# Shaping a minibinder for response regulator rcp1

The target was response regulator rcp1 from Legionellaceae, or possibly one domain of it.

Target sequence: MTTQVDILYVEDDDVDIETMQREFTKMNKAVDIAIAKNGKQALDMLYGRHGKNKIKPNVILLDLNMPQMNGIDFLKKLRKGFDFGDIKVFVLTSAYTSEEKLITRDLHVSGCIIKPLQYTDALNILWCASASEEMSKLFFMQ

Starting binder: SLLEKIKRMALELEDIRAEFFSGRSSEEKEAALEKAKKAYKEYKKLFKKNPNYKPAKIIYNIAKELYEILKAQ

In silico complex, binder last:
């Protein structure tokens, strides 16, 4: 059984999580956000492994620098999964290196956000999550 | 087909979003906003010509929401 969510946020820092949640709380719309503390937990949630309920997010919000699996490795694994091709990804970082820009571009990210996440970033992400859901309806039509 | 055209229109809206939020100057953001405005107008016309065609309603709503968000920035 797969649960739909608006956003899967992959982030280990509670302060960054609170900042993100605060910006989305300002919205005039309920936003369903799941939290994964690292890439392994995120993959377990996406595949429904190790006791995790399987989820299908419209958008993944990904910190590139996670302790157990760096965000680039997670993103590569995500793009190898054949059920995850339509998931939109935004990456977060404090400093976005030229090498990371090239690698993430090849892995089809929808945007890069320099921390801290701001309200305009939240609007960008929310439209993408909503539009992704509506676009899925179009792309499953014949 | 009309459905295939609407699918391409959806991809164009994503490109406009990306252009706006990646823009570093007010001029770059205004160019993307103008594209969003033109898309909204065009897709509204398509929906009015095809009021009972669900894909036309979907694309119109997505374009309207994008334009409203970008205009408010």
């Amino acid at each position: 059984m797969t649960t739909q969510v608006d956003i899967l946020y992959v982030e280990d820092d509670d302060v960054d999580i609170e900042t993100m949640q605060r910006e989305f709380t300002k919205m005039n719309k309920a936003v369903d956000i799941a939290i994964a503390k690292n890439g392994k937990q995120a993959l377990d949630m996406l595949y429904g492994r190790h006791g995790k309920n399987k989820i299908k997010p419209n958008v993944i919000l990904l910190d590139l620098n996670m302790p157990q699996m760096n965000g680039i490795d997670f993103l590569k694994k995500l793009r190898k999964g054949f059920d995850f091709g339509d998931i939109k990804v935004f990456v977060l970082t404090s400093a976005y290196t030229s090498e990371e820009k090239l690698i993430t571009r090849d892995l089809h990210v929808s945007g890069c956000i320099i921390k801290p996440l701001q309200y305009t970033d939240a609007l960008n992400i929310l439209w993408c999550a909503s539009a992704s859901e509506e676009m899925s309806k179009l792309f499953f039509m014949q | 087909s009309l459905l295939e055209k609407i699918k391409r229109m959806a991809l164009e809206l994503e490109d406009i979003r990306a252009e706006f939020f990646s823009g570093r100057s007010s001029e770059e953001k205004e160019a993307a906003l103008e594209k969003a405005k033109k898309a909204y107008k065009e897709y509204k016309k398509l929906f009015k010509k095809n009021p009972n065609y669900k894909p036309a309603k979907i694309i119109y709503n997505i374009a309207k929401e994008l334009y409203e968000i970008l205009k408010a920035q």

Every structure and ranking here reflects a computer prediction of the interface, and none was measured in a lab.

## Helix 1 and the middle of helix 3

The first binder mutant, Lys7Phe + Ile62Gln, ranked far lower than the starting design. Binder Lys7 had rested against target Phe139, and Ile62 against target Trp127 and Glu134, with a backbone hydrogen bond to Trp127. The mutant could not be placed reliably. A polar glutamine may suit that aromatic neighbor poorly, but its effect was not isolated.

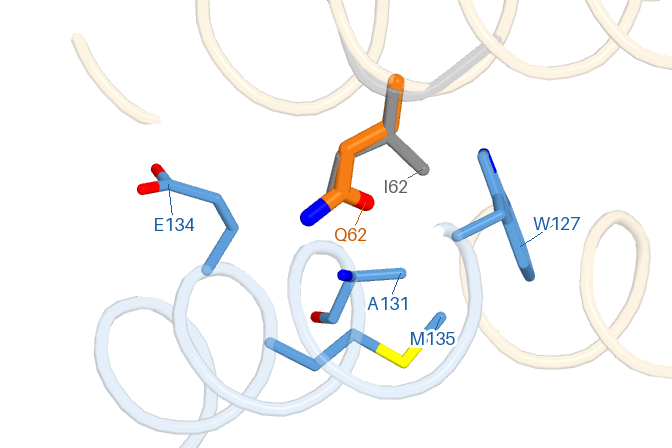
Ile62Gln overlaid on the earlier pose, with the old side chain gray, the new one orange, and target Trp127, Ala131, Glu134 and Met135 blue. These views use one predicted model apiece and draw its polar contacts as dashes; the text follows the consensus of the predictions, so the two can differ.

Lys7Val + Glu14His also ranked far lower. Binder Lys7 had met target Phe139, while Glu14 had only grazed target Ser110, Trp127 and Cys128. With no dependable structure for the mutant, neither substitution could be singled out.

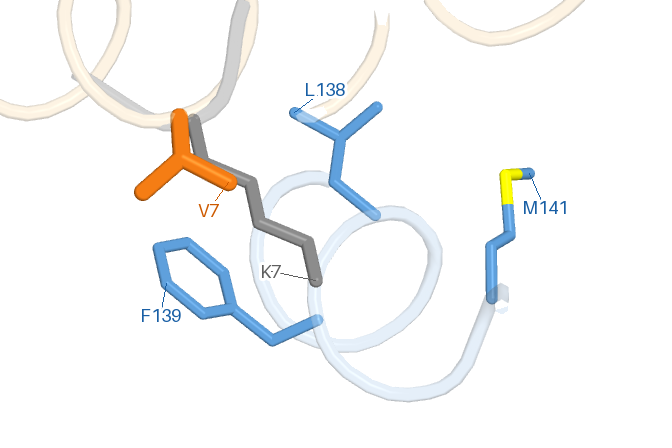
Lys7Val overlaid on the earlier pose, beside target Leu138, Phe139 and Met141.

## Outside the contact surface

Asp15Glu + Ser22Arg fell far down the ranking. Neither helix 1 position touched the target consistently, before or after, so the contacts did not explain the drop.

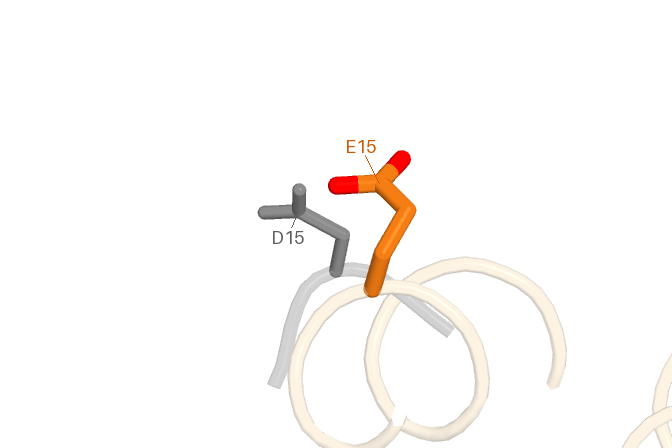
Asp15Glu, with no target residue near enough to show.

Lys5Glu + Leu70Met ranked higher and became the parent sequence, the design that new mutants were built on and compared with. Both positions, on helices 1 and 3 respectively, lacked lasting target contacts in either form. Binder Ile58 lost contact with target Glu134, which offered no clear reason for the gain.

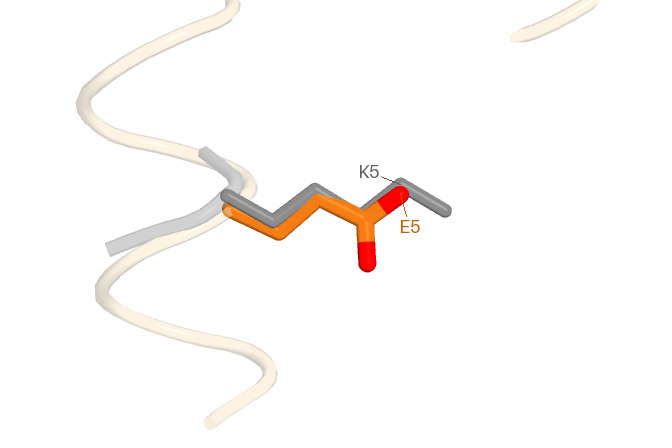
Lys5Glu, with no target residue close by.

## Around target Leu138 and Trp127

Leu11Val + Ile58Ser ranked about level with the parent sequence and was not kept. Binder position 11 lost its contact with target Phe139, while position 58 traded packing against target Leu138 for contact and a hydrogen bond with Glu134. The polar bond may have offset the lost hydrophobic contacts.

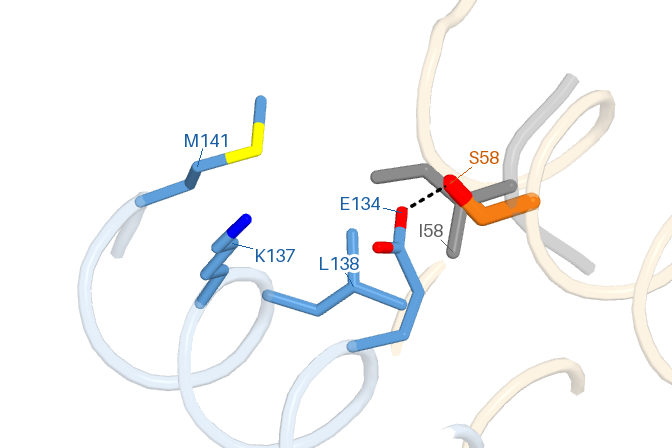
Ile58Ser among target Glu134, Lys137, Leu138 and Met141.

Pro55Tyr ranked far lower. The helix 3 proline had touched target Leu138 and Met141; tyrosine kept only Leu138, and binder Ile58 lost its own contact with that leucine. The larger ring may have disturbed a fit that suited compact, rigid proline.

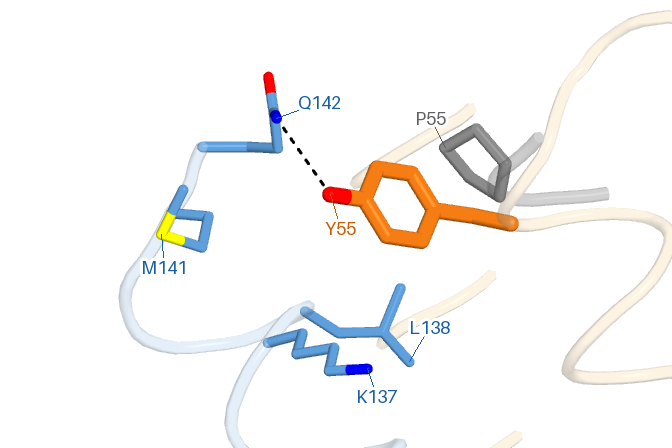
Pro55Tyr beside target Lys137, Leu138, Met141 and Gln142.

With Glu14Met + Glu65Asp, the ranking was again far lower. Binder Glu14 had brushed target Lys88, Ser110, Trp127 and Cys128, and Glu65 had brushed Trp127. No trustworthy arrangement emerged afterward. Losing a negative charge near Lys88 was one possible cause.

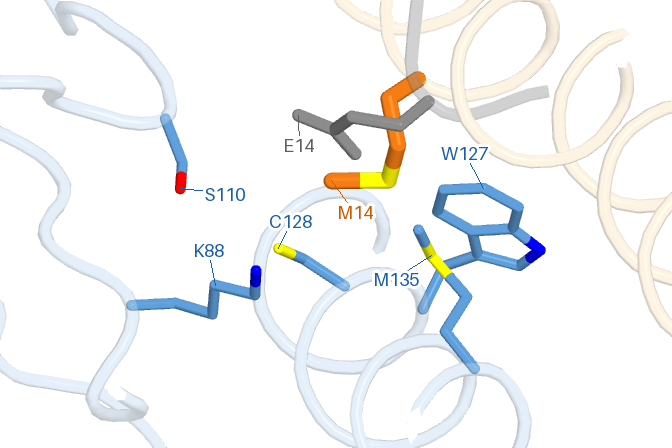
Glu14Met near target Lys88, Ser110, Trp127 and Cys128.

Ile58Phe + Ile62Phe landed far below the parent sequence. Binder Ile58 had leaned on target Leu138, and Ile62 on target Trp127, Glu134 and Met135. Two rings a helical turn apart may have crowded this surface, although the mutant's placement was too uncertain to tell.

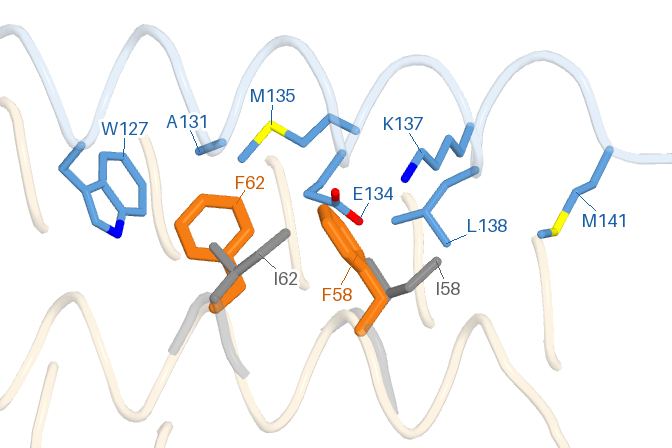
Ile58Phe + Ile62Phe overlaid on the earlier pose, facing target Trp127, Glu134, Met135 and Leu138.

Leu3Met left the ranking essentially unchanged and was set aside. Binder Leu3 had lain against target Met141 and Gln142, whereas methionine only skimmed target Leu138, and binder Ile6 lost that same partner. This end of helix 1 seemed to tolerate looser contact.

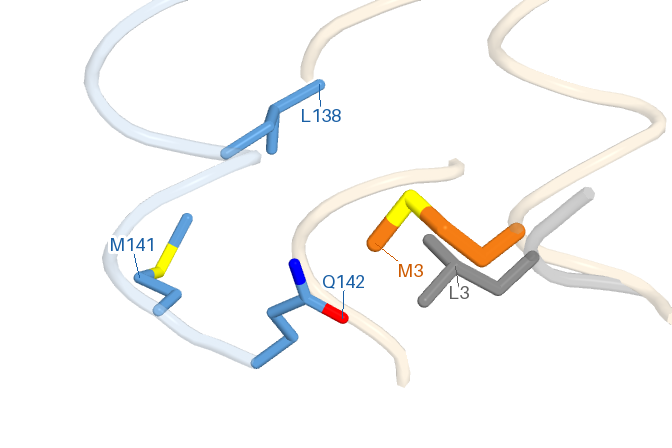
Leu3Met near target Leu138, Met141 and Gln142.

## The side chains surrounding target Trp127

Arg17Gln ranked lower. Both side chains touched target Ser110 and Trp127 and hydrogen-bonded to Asn124 and the Ser110 backbone, but glutamine met Cys128 in place of Phe90. Elsewhere, binder Gln73 lost its hydrogen bond to target Thr120, and new contacts, including a salt bridge from binder Glu14 to target Lys88, did not compensate. Arginine's reach or charge probably mattered beyond its hydrogen bonds.

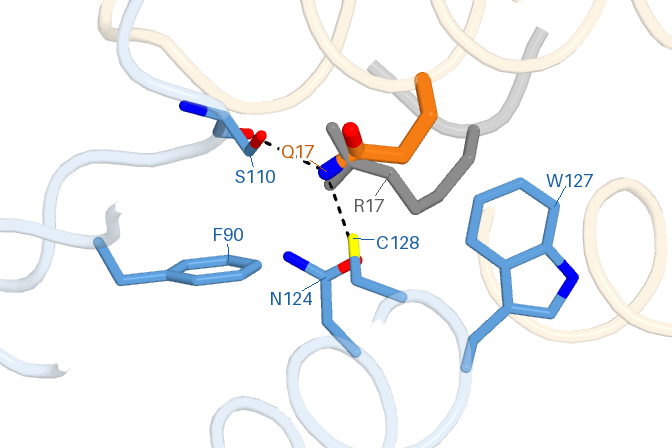
Arg17Gln among target Phe90, Ser110, Asn124, Trp127 and Cys128.

Ile62Leu ranked higher and joined the parent sequence. Leucine preserved the backbone hydrogen bond to target Trp127 and the packing against Trp127 and Glu134, while touching Ala131 instead of Met135. Binder Ile58 also regained target Glu134. Leucine branches farther from the backbone than isoleucine and generally favors helices more, which may have helped helix 3 settle.

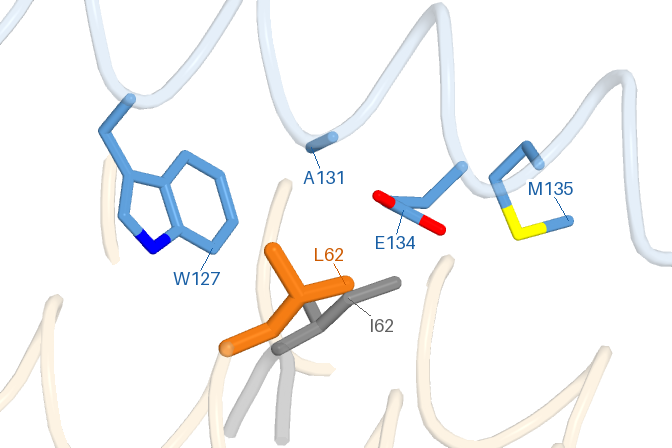
Ile62Leu against target Trp127, Ala131, Glu134 and Met135.

Leu62Ile + Glu65Asp ranked lower than the new parent sequence. The restored isoleucine kept leucine's target partners, including Ala131, and binder position 65 still only grazed Trp127. The drop agreed with a preference for leucine, but touching Ala131 could not by itself explain that preference.

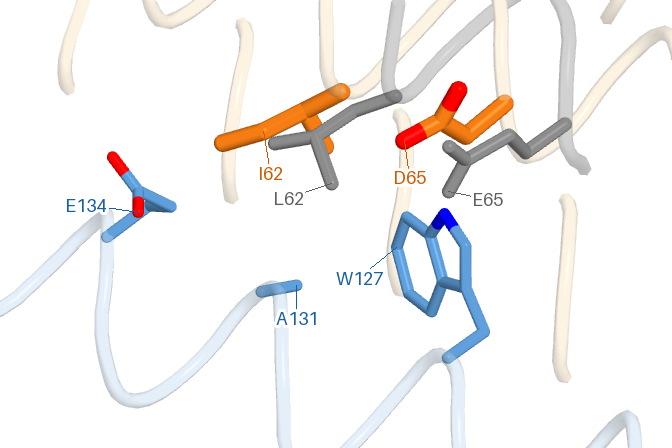
Leu62Ile + Glu65Asp beside target Trp127, Ala131 and Glu134.

Glu14Trp + Leu62Ala came out far lower, and no reliable complex was predicted. Alanine removed most of the side chain that had met target Trp127, Ala131 and Glu134, while tryptophan added bulk where glutamate had skimmed target Ser110, Trp127 and Cys128. Either a cavity or crowding could have been responsible.

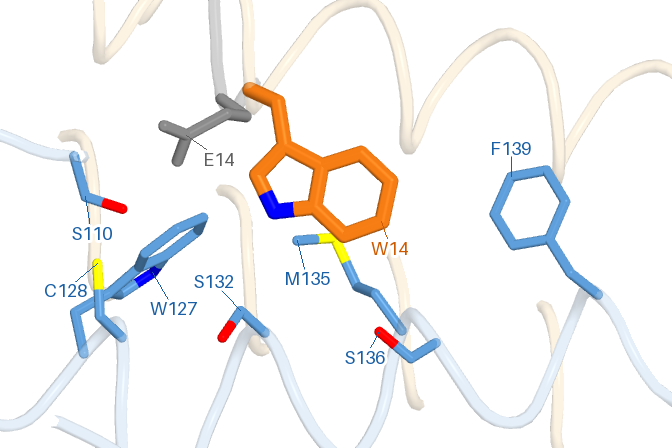
Glu14Trp near target Ser110, Trp127, Cys128 and Met135.

Glu65Asp + Gln73Ala roughly tied with the parent sequence and was not adopted. Before and after, binder position 65 made only glancing contact with target Trp127, as did the terminal position 73 with target Thr120. Asp65 thus looked tolerable, suggesting that its partner substitutions drove the two earlier drops involving it.

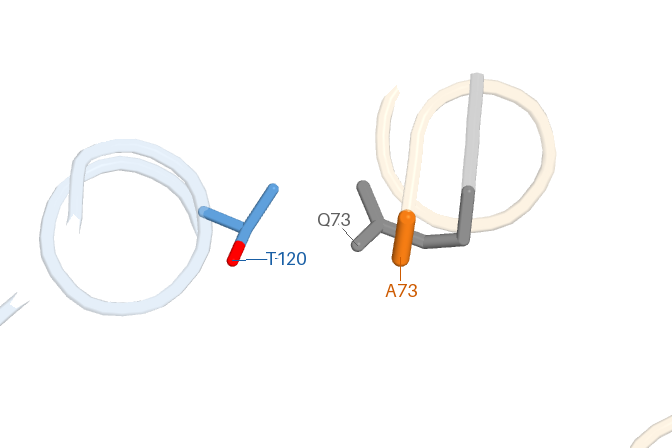
Gln73Ala next to target Thr120.

## Along the face of helix 1

Leu2Lys + Lys7Phe ranked higher, and both substitutions were carried forward. Binder position 2 stayed off the interface. Where Lys7 had reached only target Phe139, Phe7 contacted Met135, Leu138 and Phe139; binder Leu3 also gained target Leu138, and Arg17 gained target Phe90. A ring covering this hydrophobic patch was a plausible cause, though Lys2 may have contributed. The result also cast suspicion on Gln62 in the first mutant.

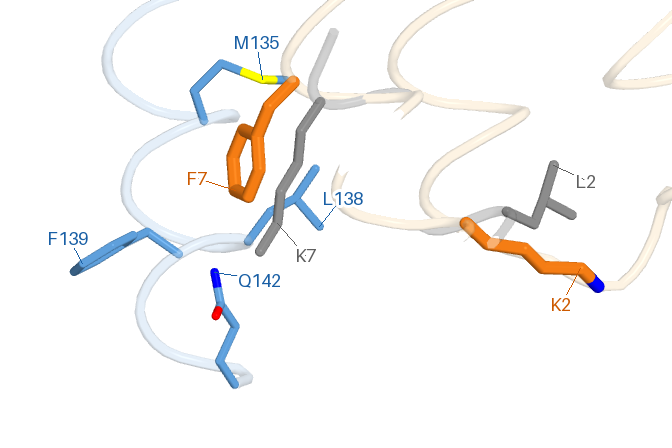
Leu2Lys + Lys7Phe with target Met135, Leu138, Phe139 and Gln142.

Phe7Ile + Phe21Ser ranked far lower. Binder Ile7 retained only target Met135, and Ser21 replaced the ring's packing against target Asn124 with a hydrogen bond. The binder shifted, and its Gln73 lost the hydrogen bond to target Thr120. Removing rings from both ends of helix 1 may have unseated it.

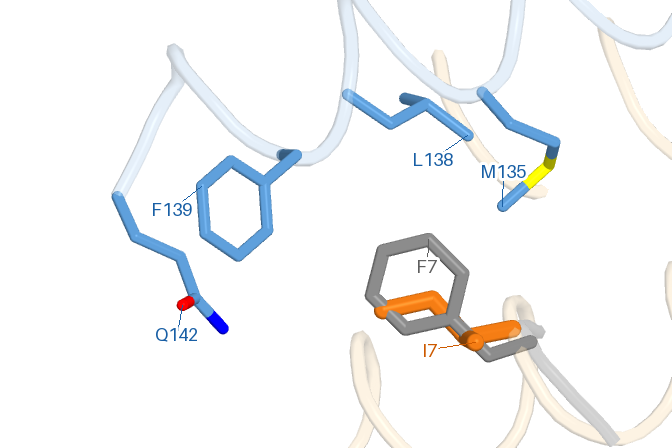
Phe7Ile beside target Met135, Leu138, Phe139 and Gln142.

Leu13Val slipped lower in the ranking. Both side chains touched target Trp127, and binder Arg17 even gained target Cys128, so the contacts gave no clear explanation. Valine's shorter reach or weaker preference for helices may have been the cost.

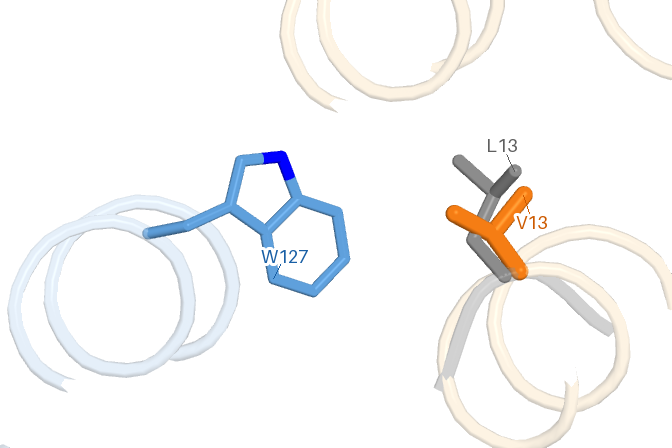
Leu13Val against target Trp127.

Glu14Gln + Ile58Arg ranked far below the parent sequence. Binder Glu14 had lightly touched target Ser110, Trp127 and Cys128, and Ile58 had nestled against target Glu134 and Leu138. The mutant's position on the target was unresolved. Neutralizing position 14 or putting a long, charged side chain beside Leu138 could each have hurt.

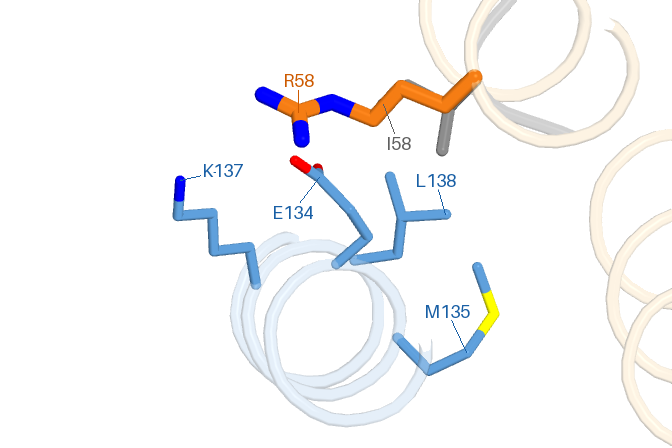
Ile58Arg overlaid on the earlier pose, near target Glu134, Met135, Lys137 and Leu138.

## The interface as a whole

The best design combined Leu2Lys + Lys5Glu + Lys7Phe + Ile62Leu + Leu70Met. It ranked far higher than the start, with a confidently predicted interface.

Final binder: SKLEEIFRMALELEDIRAEFFSGRSSEEKEAALEKAKKAYKEYKKLFKKNPNYKPAKIIYNLAKELYEIMKAQ

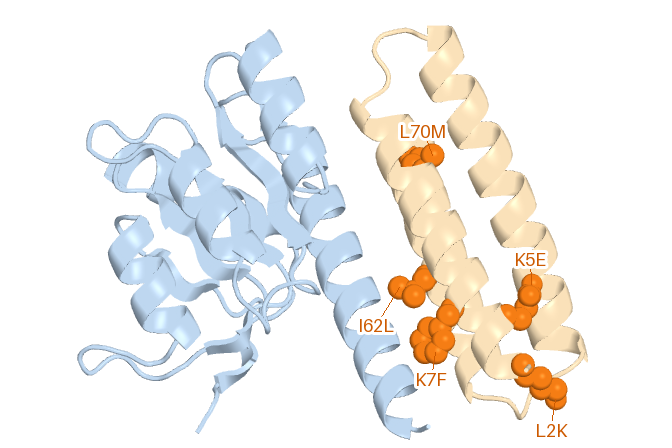
The final complex, with the target pale blue, the binder pale orange and the substituted side chains as orange spheres.

The predictions favored a binder that covered two hydrophobic areas of the target. Around target Trp127 sat binder Leu13, Leu62, Leu66 and Ile69, with leucine preferred over valine at 13 and over isoleucine at 62. Beside them, long Arg17 reached target Phe90 and hydrogen-bonded to Ser110 and Asn124, while binder Phe21 lay against Asn124. At target Met135, Leu138 and Phe139, the favored arrangement was an aromatic binder Phe7, supported by Leu3, small Ala10, compact Pro55 and Ile58.

The predictions argued against tyrosine at binder position 55 and glutamine at 17. More tentatively, since these came in pairs, they disfavored polar, tiny or aromatic residues at 62, bulky ones at 58, and losing the rings at 7 and 21. They also favored leaving Glu14 alone: its contacts were faint, yet every mutant that replaced it, always alongside another substitution, ranked far lower.